The target is a co-chaperone DjlA N-terminal domain-containing protein from Alphaproteobacteria.

Target sequence: MISGLKKLLFGNDDDAEAVAPGAHADPALHHAAAGLLVEAALLDGDYHDEEKQRIEILLRERFELEQSATSKLMAAAEEAAADRVELHTITKTVRNHFSEEERVKMIEMLWEVVYADGGLDDFEANMMRSVTGLLYVSDRESGDARKRVLARRPPSA

Starting minibinder sequence: SGEAMFEFLALALRFSMSLMRFRHRIGQAPDGEALEEIRREAREVLREILEELREVLDPEEFERMARHMRREMREIERRIERRRRAR

Computed backbone of the complex, before any changes:
Amino acid sequence: MISGLKKLLFGNDDDAEAVAPGAHADPALHHAAAGLLVEAALLDGDYHDEEKQRIEILLRERFELEQSATSKLMAAAEEAAADRVELHTITKTVRNHFSEEERVKMIEMLWEVVYADGGLDDFEANMMRSVTGLLYVSDRESGDARKRVLARRPPSA
Amino acid sequence: SGEAMFEFLALALRFSMSLMRFRHRIGQAPDGEALEEIRREAREVLREILEELREVLDPEEFERMARHMRREMREIERRIERRRRAR
């Protein structure tokens, strides 16, 4: 998993022209790359001290970072990856053990939580779209569940 | 049982999504007052979820999960502190 991801992001060791232009300077690219590498290692069960150091060396050399900047990047990546790994683990367990009807019910419960906080913003919409996909629930079924939740909520007074 | 497992997984998913939402809001917070509001809300969400989990899990499972969720909320608190200092 992680070596294949390294090839995708940084190109093959033998392919010097695979690097995207401007990649070395974009902090958003740094965080994305670090997050993907750590997430892949966590999902494969390979994230231990030796692999962490290999990822740090790769990121430092590829992005030409100082050691302190690399350490901060890794800490941020570890936090972000942990969220995504937990989400993947939960949704995989739900998919493996519960019917389509039960998965739709869970989506409906999540819509209730979203609207209890006063409304849907773009971030929450993207999260719900992601979870819906991970639970193998169609956009139609999720939309119907959302409508059922809205119909049960009192009008804004 | 299957019903208890369903309810547990729903709460776990809700908690995971809440953490992601709080981390996003911390990054978007315009000032320290907004950060303190996020801290207050995070503590309330934790309290609510733990109350519901206690009804779903036996005491040993509850304590194990509660320790995990409290640890995650301490990380949210640390993120708020880092954001406050960077401002």

All structures and binding effects described here are predicted by computation, and none has been measured in a laboratory.

## Mutant 1: A12V

A12, in helix 1 of the binder, rests against the target's I90, and A12V adds two methyl groups there. The mutant is predicted to bind less readily than the starting design, which remains the best design so far.

Valine still touches I90 and finds no new partner. The contacts do not explain the loss, though a side chain branched at its β-carbon generally suits a helix less well than alanine does.

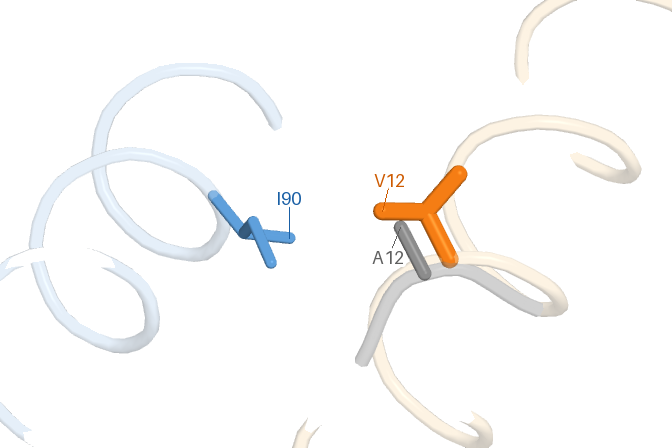
A12V beside the target's I90, with the old side chain in gray, the new one in orange and the target in blue. Only one of the repeated predictions is pictured each time, with dashes for its possible hydrogen bonds; only those that persist from model to model count as bonds in the text.

## Mutant 2: L9I

The binder's L9, in helix 1, lies against T93, V94 and F98 of the target. L9I keeps the size of the side chain and moves its branch toward the backbone. With this mutation, the binder is expected to hold the target far less firmly than the starting design does, and leucine stays.

The mutant cannot be placed reliably on the target, so its contacts are unknown. Since both residues are hydrophobic, their shape probably makes the difference.

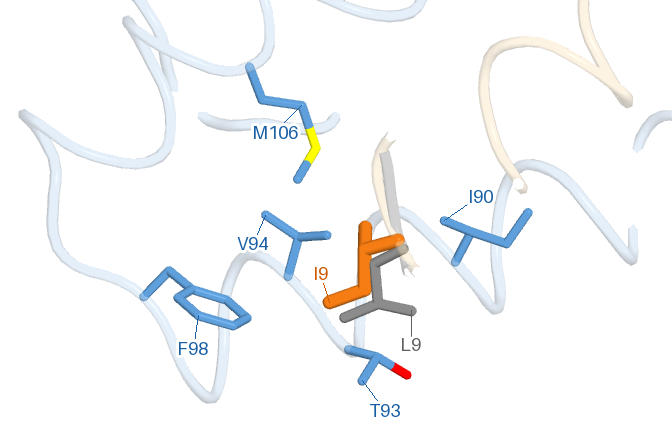
L9I laid onto the starting pose, with target residues I90, T93, V94, F98 and M106.

## Mutant 3: R79E

In helix 3, the binder's R79 forms a salt bridge with the target's E79, which happens to share its number. R79E reverses the charge on the binder's side. The prediction makes it a loser by a wide margin against the starting design, and it is dropped.

No dependable model of the complex emerges. A likely cause is repulsion, because the new carboxylate would face a target glutamate that already has the binder's E75 nearby.

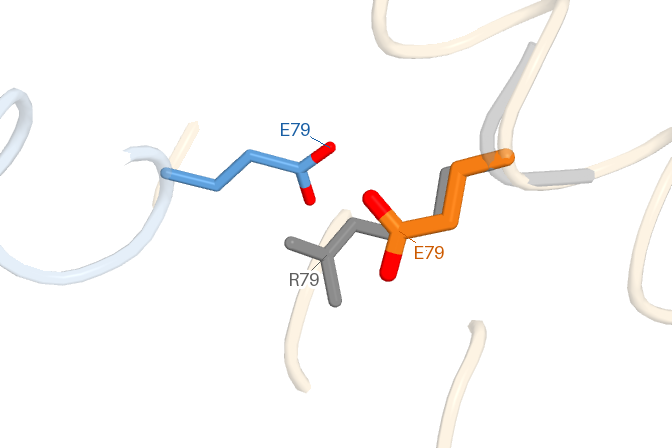
The binder's R79E superimposed on the starting pose, beside the target's E79.

## Mutant 4: R21A

R21, in binder helix 1, lies against the target's D117 and E124 and forms salt bridges with them. R21A cuts it back to a methyl group. Computed binding shows a large regression from the starting design, so arginine is retained.

The mutant's position on the target is uncertain. Alanine has neither the reach nor the charge to engage these carboxylates, which suggests that the arginine anchors this end of the helix.

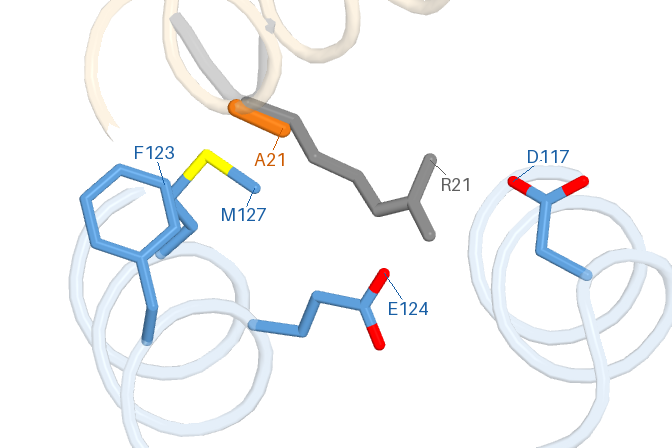
R21A overlaid on the starting pose, with target residues D117, F123, E124 and M127.

## Mutant 5: A10V

The binder's A10, in helix 1, touches the target's M106, and A10V enlarges it. Predicted affinity after this mutation stands far below that of the starting design, and alanine stays.

There is no trustworthy structure to inspect. Alanine may allow the helix a close approach to M106 that a branched side chain obstructs.

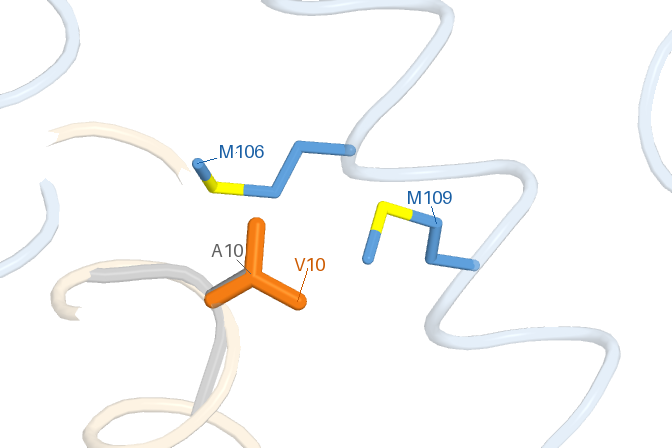
A10V placed on the starting pose, next to the target's M106 and M109.

## Mutant 6: R23M

R23, in binder helix 1, makes a salt bridge with the target's D83. R23M keeps a long, flexible side chain but removes its charge. The modelled complex is far less tight than that of the starting design, and the mutation is discarded.

The prediction settles on no reliable arrangement. Methionine cannot replace an ion pair, so the positive charge is probably what matters opposite this acidic part of the target.

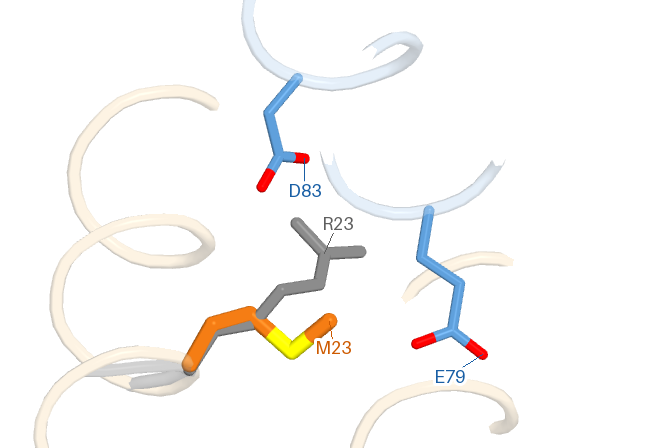
R23M laid onto the starting pose, with the target's E79 and D83.

## Mutant 7: E72R

The binder's E72, in helix 3, has no lasting contact with the target. E72R turns it from negative to positive and lengthens it. The binder is now predicted to bind more readily than the starting design, and this mutant becomes the best design so far.

R72 lies against the target's A82 and forms salt bridges with D83 and E86. Elsewhere, the binder's M20 gains contact with the target's L87, and the binder's E75 is no longer close to the like charge of the target's E79. The benefit plausibly comes from giving an acidic stretch of target helix a complementary charge.

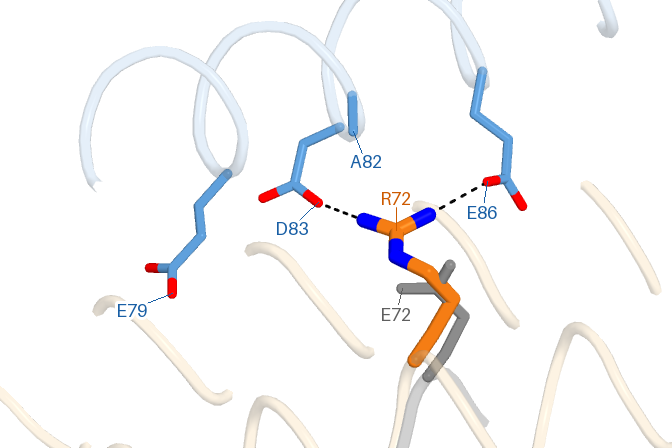
E72R with target residues E79, A82, D83 and E86.

## Mutant 8: L13P

In the E72R design, L13 of binder helix 1 sits among the target's I90, M106, L110 and V131. L13P replaces it with proline. The binder is expected to hold the target far less firmly than the best design so far does, and leucine is kept.

No credible binding geometry is obtained. Proline lacks the backbone hydrogen that a helix uses for hydrogen bonding, and it cannot reach as far as leucine. The mutation may therefore both distort the helix and leave a hydrophobic pocket unfilled.

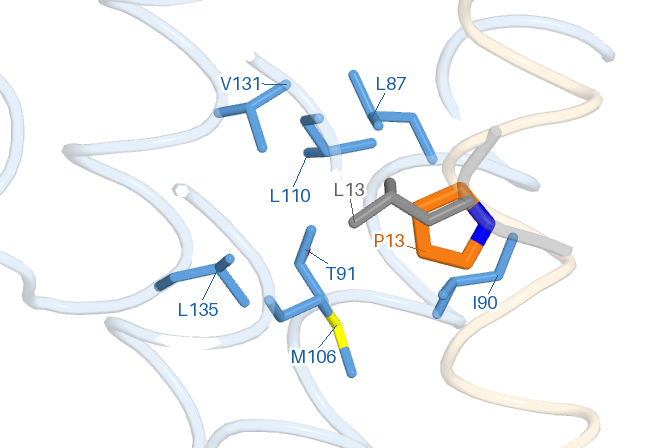
L13P overlaid on the earlier pose, among target residues including I90, M106, L110 and V131.

## Mutant 9: F6L

F6, early in binder helix 1, spreads across the target's F98, E102, K105, M106 and M109. F6L exchanges its ring for a smaller aliphatic group. For predicted binding, this is a losing change against the best design so far, and it is not adopted.

Leucine keeps F98, K105 and M106 but loses E102 and M109. Other binder residues adjust: L9 gains the target's I90, A10 gains M109, and L13 trades V131 for L87. These shifts apparently fail to make up for the broad face of the ring.

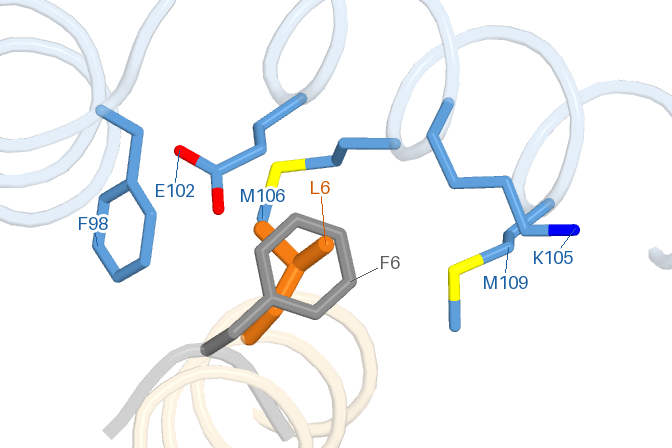
F6L with target residues F98, E102, K105, M106 and M109.

## Mutant 10: L9I with E72R

L9I is now made in the design carrying E72R, where the binder's L9 still meets the target's T93, V94 and F98. Computed binding shows a regression from the best design so far, and leucine again stays.

This time the complex can be modelled. Isoleucine touches the target's F98 and M106 but gives up T93 and V94, while the binder's A10 loses its own contact with M106. Both tests of this mutation suggest that leucine's shape fits the site better.

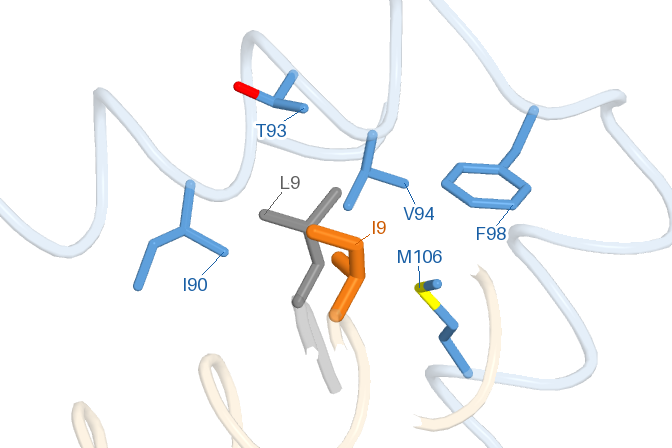
L9I with target residues I90, T93, V94, F98 and M106.

## Mutant 11: H24R

H24, late in binder helix 1, leans on the target's F123. H24R supplies a longer, positively charged side chain. Predicted affinity stands about level with that of the best design so far, which keeps its histidine.

Arginine preserves the F123 contact and adds a salt bridge to the target's D121, while the binder's R21 gains contact with the target's M127. The new ion pair may only repay the cost of shedding water and ordering a flexible side chain.

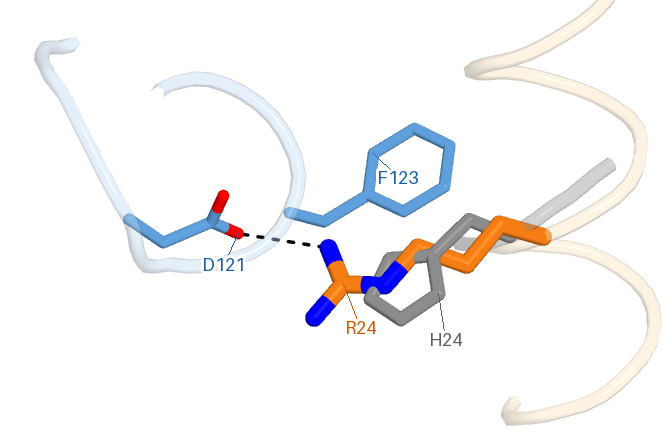
H24R beside the target's D121 and F123.

## Mutant 12: R79A

The binder's R79, in helix 3, still pairs with the target's E79. R79A leaves a small, neutral residue in its place. The modelled complex is tighter than that of the best design so far, and R79A is carried forward with E72R.

Alanine makes no persistent contact with the target, so the contacts do not explain the gain. It may favor the helix or ease repulsion among the binder's many nearby arginines. The salt bridge is dispensable in this design, which suggests that R79E suffers mainly from its added negative charge, although that mutant also lacks E72R.

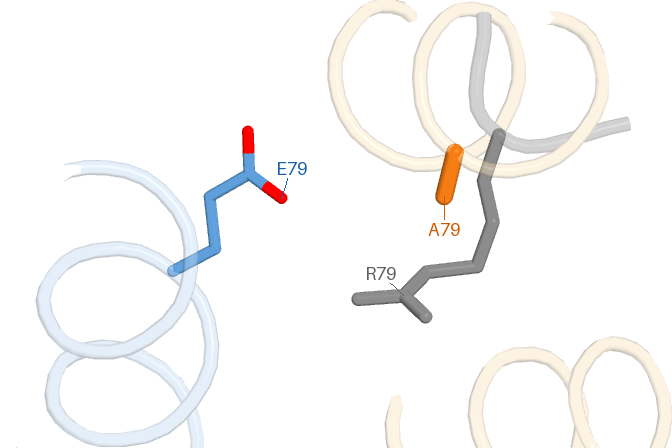
The binder's R79A beside the target's E79.

## Mutant 13: M5Y

M5, near the start of binder helix 1, contacts the target's H97 and F98. M5Y introduces an aromatic ring with a hydroxyl group. The mutant is predicted to bind far less readily than the best design so far, and methionine remains.

Its placement is too uncertain to assign contacts. Flexible methionine may adapt to these target rings in a way that the bulkier, stiffer tyrosine cannot.

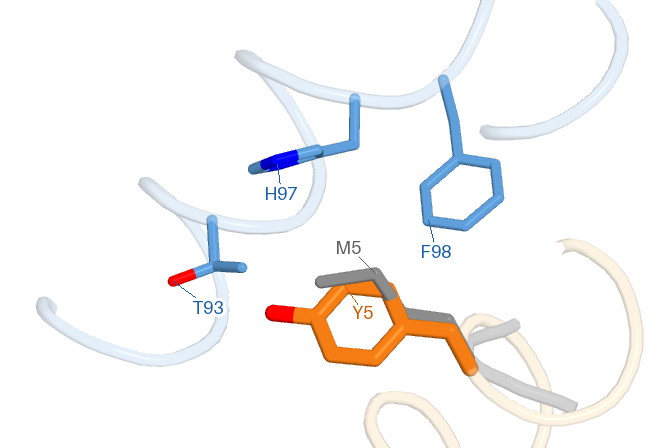
M5Y superimposed on the earlier pose, with the target's T93, H97 and F98.

## Mutant 14: S16V

S16, midway along binder helix 1, only grazes the target's D83, E86, L87 and I90. S16V makes it larger and nonpolar. With this mutation, the binder is expected to hold the target more firmly than the best design so far does, and S16V joins E72R and R79A.

Valine sits snugly against the same residues, although the binder's L9 loses contact with the target's F98. The likely gain comes from filling spare room beside the hydrophobic L87 and I90. By contrast, valine at binder position 12 reaches nothing that alanine does not already touch.

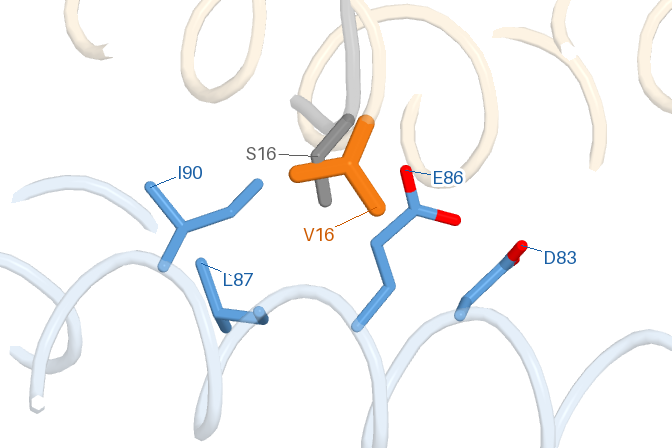
S16V with target residues D83, E86, L87 and I90.

## Mutant 15: G32D

G32, in binder helix 2, makes no sustained contact with the target. G32D gives it a short acidic side chain. The mutation counts as roughly neutral for predicted binding, and the best design so far is unchanged.

Aspartate also finds no partner on the target, which probably accounts for the result. The binder's L13 loses contact with the target's V131, at no evident cost.

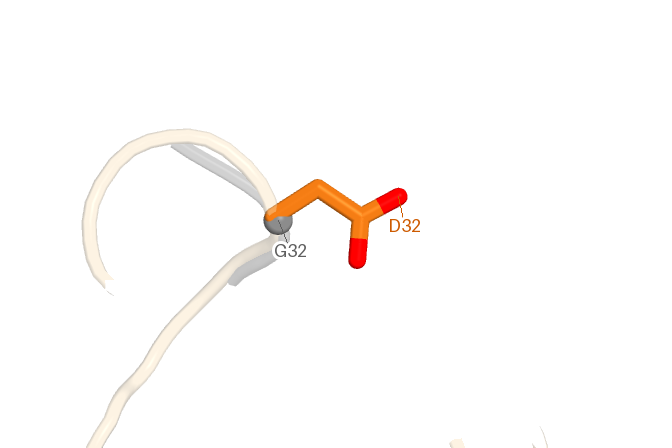
G32D, with no target residue near enough to be drawn.

## The design and its target

The best design overall carries S16V, E72R and R79A. It is predicted to bind far better than the starting design, and its interface is modelled with confidence.

Final sequence: SGEAMFEFLALALRFVMSLMRFRHRIGQAPDGEALEEIRREAREVLREILEELREVLDPEEFERMARHMRRRMREIERAIERRRRAR

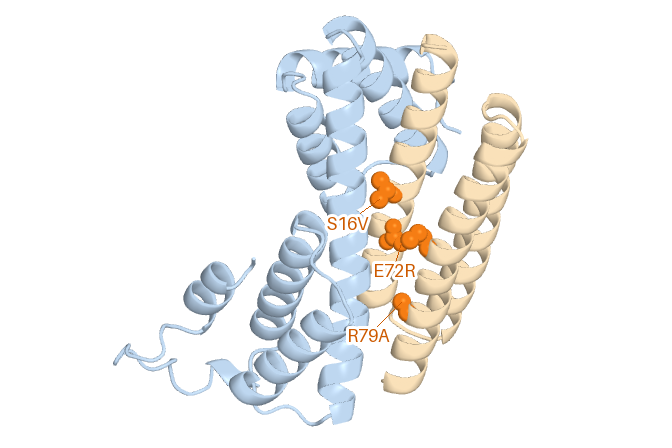
The whole final complex, with the target in pale blue, the binder in pale orange and the side chains that differ from the start as orange spheres.

The predictions favor a binder whose helix 1 presents a closely fitted hydrophobic face. They prefer flexible methionine at position 5 against the target's H97 and F98, an aromatic ring at 6 spanning F98 to M109, leucine at 9 against T93 and V94, and leucine at 13 among I90, M106, L110 and V131. Binder positions 10 and 12 do better with alanine than with valine, whereas 16 benefits from valine beside the target's L87 and I90. The binder's M17 and M20 extend this face but are untested.

Around that face, the predictions favor positive charge at particular acidic sites: the binder's R21 opposite D117 and E124, R23 opposite E79 and D83, and R72 opposite D83 and E86. Other salt bridges appear optional, since arginine brings no clear gain at binder position 24 and alanine is preferred at 79. The changes to avoid, by these predictions, are proline at 13, β-branching at 9, 10 or 12, tyrosine at 5, leucine at 6, loss of arginine at 21 or 23, and an acidic residue at 79 facing the target's own glutamate.